The binder, an antibody Fv, covers a mostly helical surface on a heme-binding protein from Rhodococcus. One helix from near each end of the target chain contributes, presenting a patch of leucine and phenylalanine side chains among arginines and acidic residues.

Target sequence: MTLTATRAQLALDLARRHAATFDAAVAVSVVDDAGNLMCCSRTDGAASELLESATRTALGAARRMSGTPDGRGVEPAPGVTVDCGVVPAWTPHPADKPGAVGVLAVATSVSGAGPRIVETVIDEIRRFDERHRHNIS

Starting design: VH: EVQLVQSGAEVKKPGESLKISCKGSGYDFTLYSIGWVRQMPGKGLEWMGLIIAFDDRIEYSPSFQGQVTISADKSITTAYLQWSSLKASDTAMYYCARESIFRPGSDLSWGQGTLVTVSS VL: DIVMTQTPLSSPVTLGQPASISCRSSQSLVYSDGIIGLSWLQQRPGQPPRLLIYEASKRASGVPDRFSGSGAGTDFTLKISRVEAEDVGVYYCMQQRQEPVTFGGGTKVEIK

The two are predicted to dock like this:
Amino acid sequence: MTLTATRAQLALDLARRHAATFDAAVAVSVVDDAGNLMCCSRTDGAASELLESATRTALGAARRMSGTPDGRGVEPAPGVTVDCGVVPAWTPHPADKPGAVGVLAVATSVSGAGPRIVETVIDEIRRFDERHRHNIS
Amino acid sequence: EVQLVQSGAEVKKPGESLKISCKGSGYDFTLYSIGWVRQMPGKGLEWMGLIIAFDDRIEYSPSFQGQVTISADKSITTAYLQWSSLKASDTAMYYCARESIFRPGSDLSWGQGTLVTVSS
Amino acid sequence: DIVMTQTPLSSPVTLGQPASISCRSSQSLVYSDGIIGLSWLQQRPGQPPRLLIYEASKRASGVPDRFSGSGAGTDFTLKISRVEAEDVGVYYCMQQRQEPVTFGGGTKVEIK
């Protein structure tokens, strides 16, 4: 299974929506499990460097997920955090644990916002899949 | 302000076609489902199906699969419920309801209902 | 399909007294992250349904605090601490854990 453009855009849109609830300027990047950038954006007020940081961190996480060594982490600028979460695969069997098909990364200077945004987005995607797993049309 | 405004009451004869509408406003139409719920006279609520405009996903209750068509037009934020040939047993109140596609029950809201009467 | 069994069918209540409505599901309504896909609806005479409680226990905006929901897994309860005249109507539980969405059969609350 591969990360679709629709699913990548969903993750990005959710991240931007939740950033607004924290009044947080963020940069968001979504990459697939092969390390290809699928989509990215930054909100108004986010420093231009945040997008590069989010993207590099997402790519690094994707390589680690595949077992490929990545000896080069990206250190964010002082006062900036980048948080990552794995985007789950859709699975047809409710009992199966979903695998990972991509990485969502969120970069921000707002303390505590990044981890909450990432966790919330991944939980929302998982709940959507759990609800609709049996009703494919 | 979130609103779901449904089309007006309909009086029809068996065999006629019908398309009723539900216009949403005051929210991002693509991030919510619009579901359709039937309430037959004096009876409870029955979920018919839903549409999610984000990915053009349509899901039907097995009881209604093939009996109705659910659709939407994103450009005017409107969902539709459609019959190709009405039966007297289709006489009911029809509600649309919007629900967040991400958090169940959160932001659940209802249209005012469309009464459909099918009589010979 | 998840079957929702709602009791009682009718709940005549003296004004100012409590009412309690029970709902049981044939399967767990809990998502893997702990969210509960159970809502309570009120339908006043001649009106559309209205959301009262979502996620089993969270009151919707504008719902008075005399309404409370509780439960986990498969057993759920809606309580009205002091029934008022405006509370007359039919109450439904609604599961939103999996498609197709299903409802309880309804409980008519009325003043005796």

All structures and outcomes here are computed rather than measured, so any predicted effect on binding may be mistaken. Residues are numbered sequentially along each chain, not by an antibody scheme.

## Round 1

Heavy-chain R57T + light-chain Y31Q gives a large predicted loss against the starting design. Originally, R57 in CDR-H2 rests on target F128, and Y31 in CDR-L1 lies against target R127, E130 and R131. The variant cannot be placed reliably, so its contacts are unknown. Glutamine may be a poor substitute for a broad ring against these long side chains, but either swap could be responsible. The starting design remains the current lead.

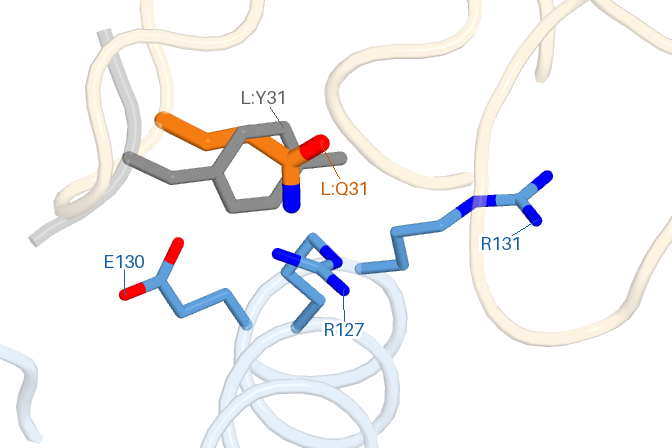
Light-chain Y31Q beside target R127, E130 and R131, with the old side chain gray, the new one orange and target residues blue. Each close-up shows one of several predicted models, with close polar atoms joined by dashes; the text follows the consensus of the predictions, so the two can differ.

## Round 2

Light-chain Q96D + E99H, both in CDR-L3, brings a predicted loss and is set aside. Q96 only grazes target R131, whereas D96 forms a salt bridge with it. H99 keeps the backbone hydrogen bond to target R131 and the packing against R131 and H132, but gives up glutamate's salt bridge. An acid at light-chain 96 apparently does not make up for the one at 99, although the two effects are not separated.

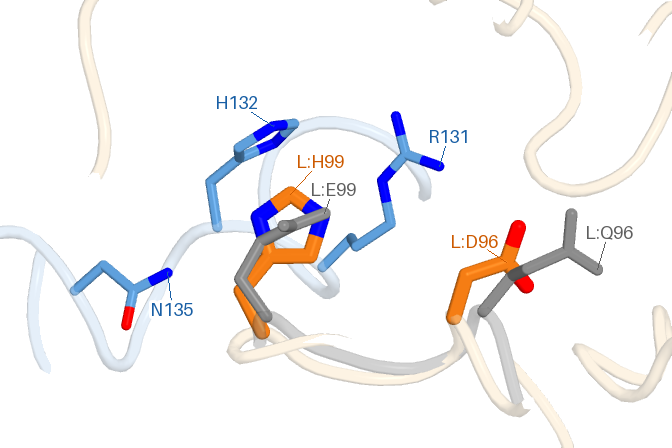
Light-chain Q96D + E99H with target R131, H132 and N135.

## Round 3

For heavy-chain I101T + light-chain Y31R, the result is a large predicted loss. In the current lead, I101 in CDR-H3 touches target F128, while light-chain Y31 covers target R127, E130 and R131. No dependable binding geometry emerges for the variant. An arginine beside two target arginines could be repelled, but this round alone cannot assign the cause. The pair is not kept.

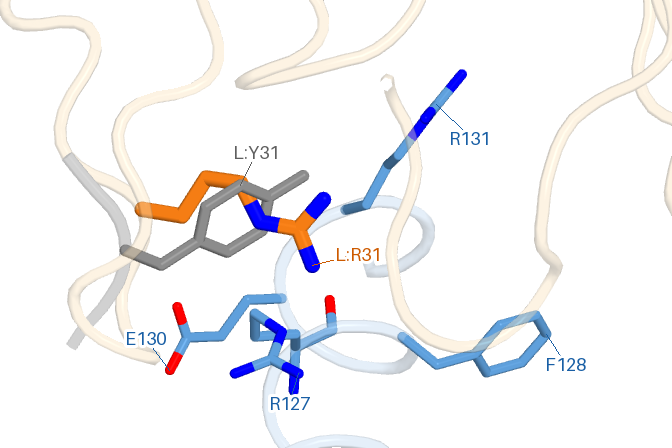
Light-chain Y31R, overlaid on the earlier design's pose, near target R127, F128, E130 and R131.

## Round 4

Heavy-chain I101T alone yields a predicted gain and becomes the current lead. The smaller, more polar threonine sits against target F128 as isoleucine does, so the contacts do not explain the improvement. The comparison does trace the loss in round 3 to light-chain Y31R, the only difference between the two variants.

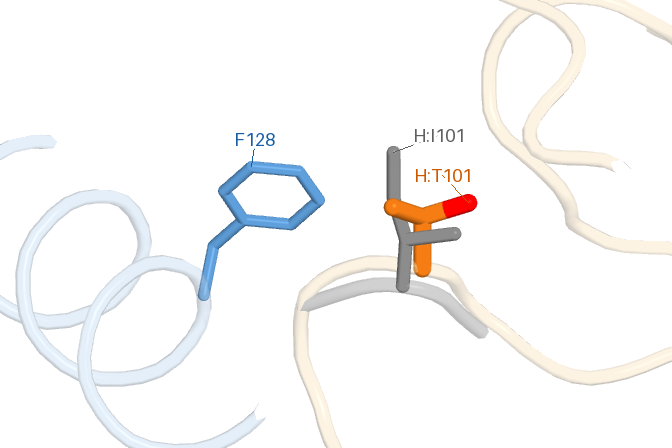
Heavy-chain I101T next to target F128.

## Round 5

Heavy-chain S106A + light-chain Q96L leaves the prediction essentially unchanged. Neither serine nor alanine at heavy-chain 106 makes lasting contact with the target, and light-chain L96 skims target R131 just as glutamine does. These side chains seem to contribute little to the interface, and neither swap is carried forward.

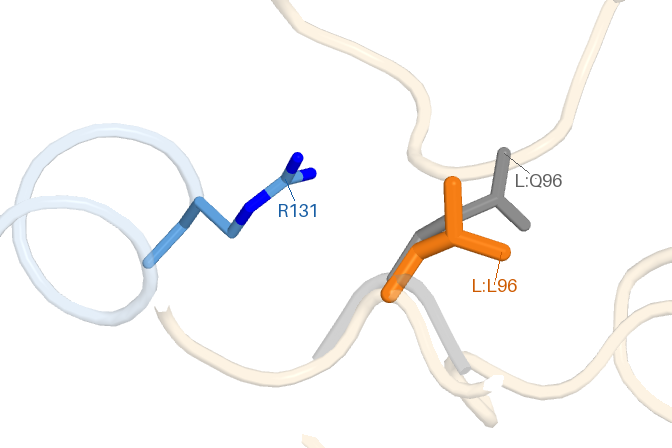
Light-chain Q96L next to target R131.

## Round 6

Heavy-chain F102L + light-chain Y31F produces a predicted loss, so the current lead stands. F102 in CDR-H3 spans both helices, touching target L10, L14, E124 and F128. Leucine keeps the backbone hydrogen bond to target R127 but no longer reaches L10 or F128. Light-chain F31 retains the tyrosine's packing partners, while heavy-chain E59 loses its hydrogen bond to target H132. Reduced hydrophobic coverage at heavy-chain 102 is a plausible cause, though a cost from removing the tyrosine hydroxyl is not excluded.

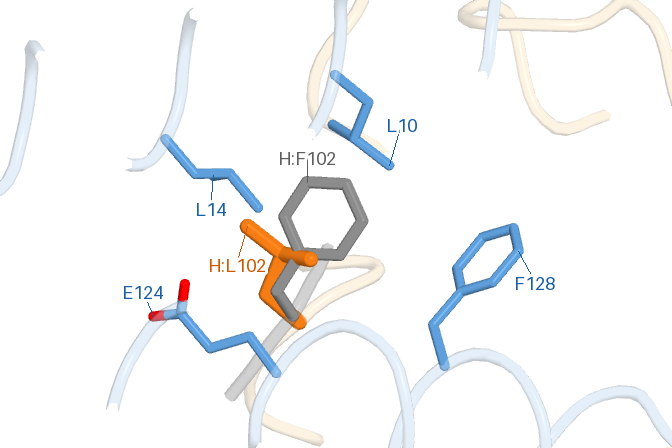
Heavy-chain F102L among target L10, L14, E124 and F128.

## Round 7

With heavy-chain S100R + P104N, there is no clear predicted gain or loss. S100 and P104 lightly brush target R17 and R127, respectively, and neither replacement holds a steady contact. Nearby, heavy-chain R103 gains a salt bridge to target E124, while heavy-chain F102 loses its backbone hydrogen bond to target R127. These changes may offset each other. The current lead is retained.

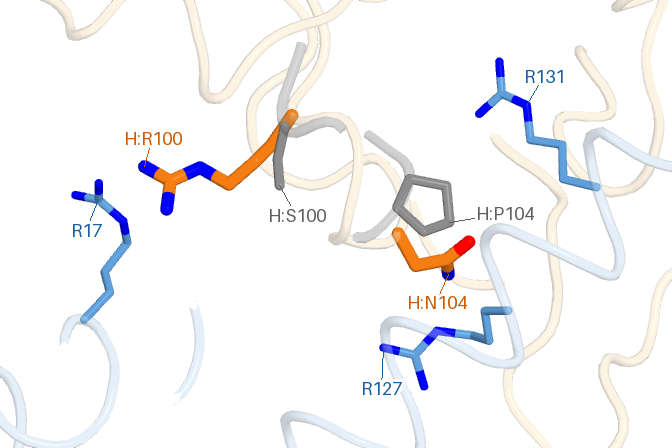
Heavy-chain S100R + P104N with target R17, R127 and R131.

## Round 8

Heavy-chain F54Y is predicted to be about neutral and is not adopted. F54 in CDR-H2 lies against target T6, L10 and F128. Tyrosine keeps the L10 contact and forms hydrogen bonds to target D13 and the backbone of Q9 and L10. The new polar contacts may roughly repay the packing lost at target T6 and F128.

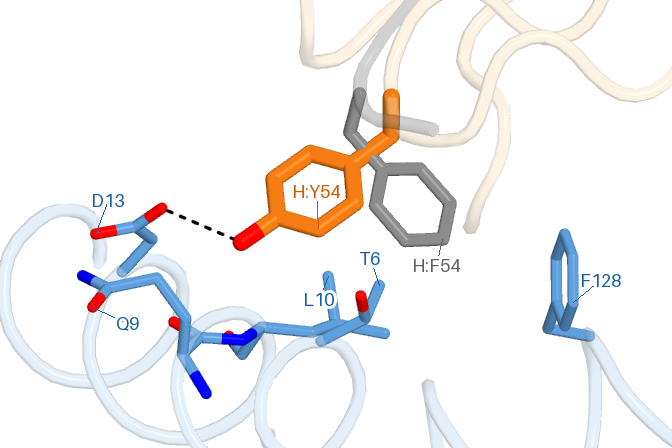
Heavy-chain F54Y with target T6, Q9, L10, D13 and F128.

## Round 9

Heavy-chain F54Y + R57K delivers a predicted gain, and both swaps join the current lead. Y54 hydrogen-bonds to target D13 and the L10 backbone. K57 gives up arginine's contact with target F128 and only skirts H134, N135 and S137 in the target's tail. Heavy-chain Y54, D55 and F102 now all touch target I136, although F102 loses its backbone hydrogen bond to target R127.

Since F54Y alone is neutral, R57K makes the difference in this background, perhaps by letting the tail settle against the heavy chain. Whether lysine helps without the tyrosine is untested.

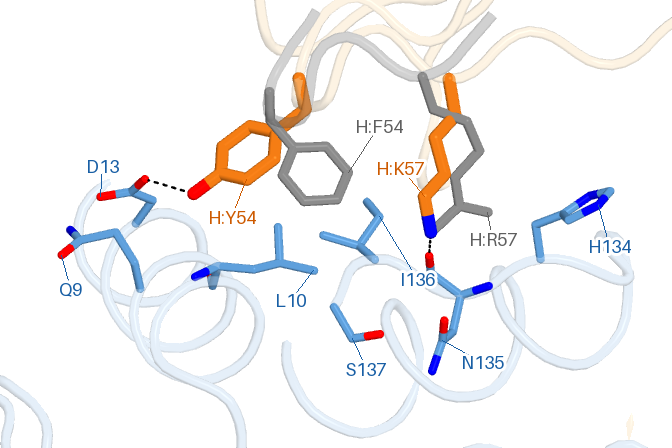
Heavy-chain F54Y + R57K with target Q9, L10, D13 and H134 through S137.

## Round 10

Light-chain Y31N + I35D incurs a large predicted loss and is dropped. Both original side chains press against target R127, with Y31 also covering target E130 and R131. The modelled placement of the variant is too uncertain to read contacts from. Aspartate could in principle pair with the arginine, but two small polar residues probably remove the surface on which it rests. Their separate costs are unknown.

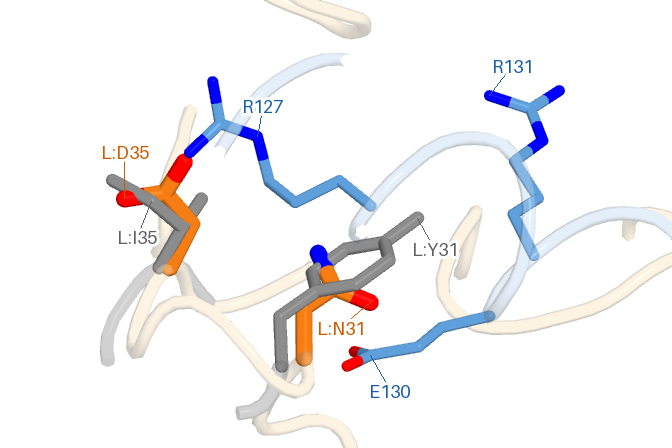
Light-chain Y31N + I35D, overlaid on the earlier design's pose, near target R127, E130 and R131.

## Round 11

From heavy-chain F102P + light-chain R97F comes a large predicted loss, leaving the current lead in place. Beforehand, F102 contacts target L10, L14, E124, F128 and I136, and R97 holds target E130 through a salt bridge and a hydrogen bond to its backbone. The variant has no trustworthy pose. Proline removes the aromatic ring and may distort CDR-H3, while phenylalanine cannot supply arginine's charge, so either swap could account for the result.

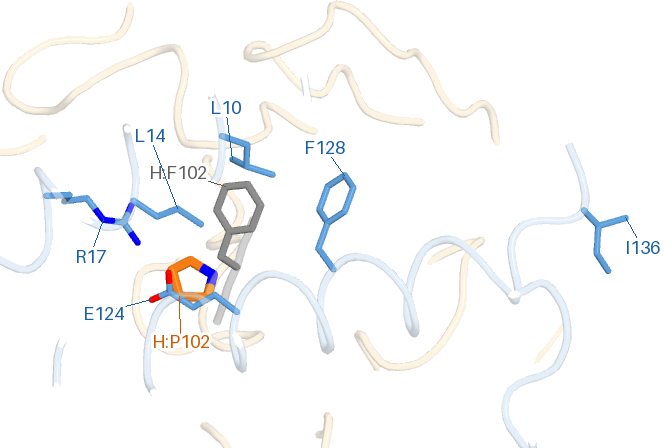
Heavy-chain F102P among target L10, L14, R17, E124, F128 and I136.

## Round 12

Heavy-chain D55V + S100D registers a predicted gain, and both swaps are carried forward. Where S100 has no stable contact, D100 forms a salt bridge with target R17. V55 gives up aspartate's contact with target I136 and just brushes T6. Elsewhere in the heavy chain, I52 gains packing against target H132, F102 recovers its backbone hydrogen bond to target R127, and Y54 leaves target I136.

The new salt bridge is an appealing explanation, and the acid may also temper repulsion as heavy-chain R103 comes close to target R17. Neither swap is tested alone, however.

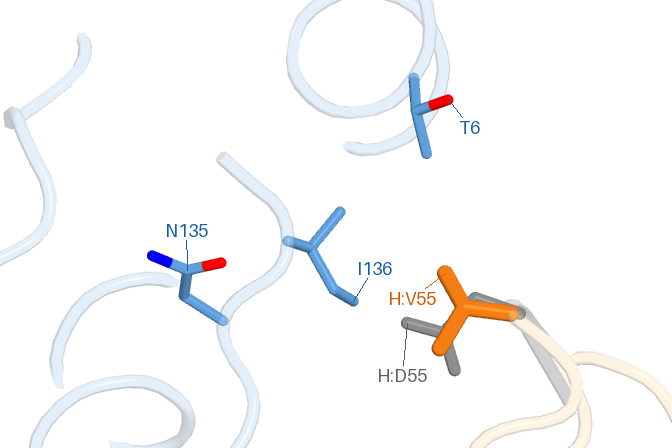
Heavy-chain D55V with target T6, N135 and I136.

## Round 13

Heavy-chain F102W makes little predicted difference and is not retained. Tryptophan preserves the contacts with target L10, L14, E124 and F128 and the backbone hydrogen bond to R127. It also reaches target I136, while heavy-chain P104 loses its packing against target R127. The site appears to accept a larger aromatic ring without rewarding it.

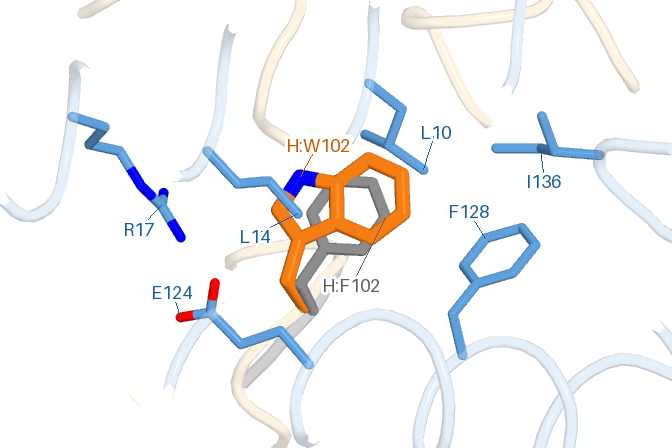
Heavy-chain F102W among target L10, L14, R17, E124, F128 and I136.

## Round 14

Heavy-chain F102I leads to a large predicted loss and is discarded. Isoleucine still touches target L14, E124 and F128 and keeps the backbone hydrogen bond, but misses L10. Heavy-chain L31 also parts from target R17, and heavy-chain Y54 loses its hydrogen bonds to the backbone of target Q9 and L10. New contacts with target F128, H132 and N135 evidently do not compensate. Leucine likewise misses target L10, which suggests that an aromatic ring's reach helps hold the N-terminal helix.

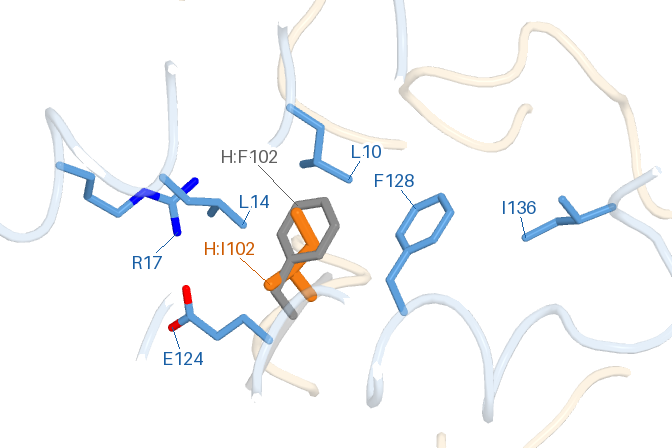
Heavy-chain F102I among target L10, L14, R17, E124, F128 and I136.

## The resulting design

The best design is that of round 12, carrying heavy-chain F54Y + D55V + R57K + S100D + I101T with an unchanged light chain. It shows a large predicted gain over the start, and its interface is modelled with confidence.

Final design: VH: EVQLVQSGAEVKKPGESLKISCKGSGYDFTLYSIGWVRQMPGKGLEWMGLIIAYVDKIEYSPSFQGQVTISADKSITTAYLQWSSLKASDTAMYYCAREDTFRPGSDLSWGQGTLVTVSS VL: DIVMTQTPLSSPVTLGQPASISCRSSQSLVYSDGIIGLSWLQQRPGQPPRLLIYEASKRASGVPDRFSGSGAGTDFTLKISRVEAEDVGVYYCMQQRQEPVTFGGGTKVEIK

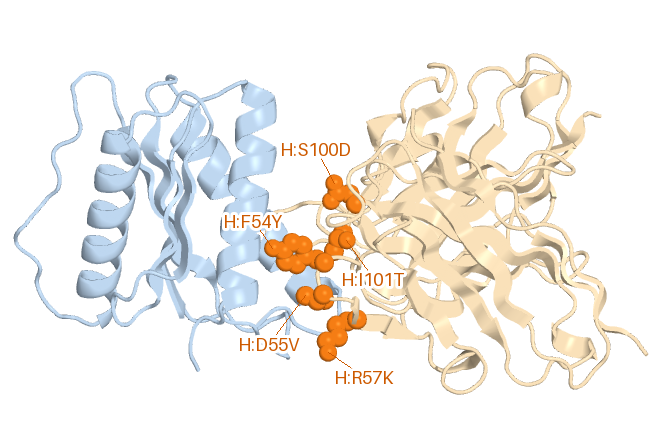
The whole final complex, with the target pale blue, the binder pale orange and side chains that differ from the start as orange spheres.

Against this target, the predictions favor two aromatic anchors: phenylalanine or tryptophan at heavy-chain 102, spanning target L10, L14, E124 and F128, and tyrosine at light-chain 31, covering target R127, E130 and R131. Complementary charges surround them in the model. Light-chain D33 pairs with target R127, light-chain R97 with target E130, E99 of both antibody chains with target R131, and heavy-chain D100 and R103 with target R17 and E124, respectively.

In the heavy chain, the predictions also favor threonine over isoleucine at 101, hydrogen-bonding Y54 together with K57, and D100 together with V55. They disfavor aliphatic replacements at heavy-chain 102 and nonaromatic polar residues at light-chain 31, most clearly isoleucine and arginine, respectively. On the weaker evidence of paired swaps, they also argue against giving up the packing of light-chain I35 or the salt bridges of light-chain R97 and E99.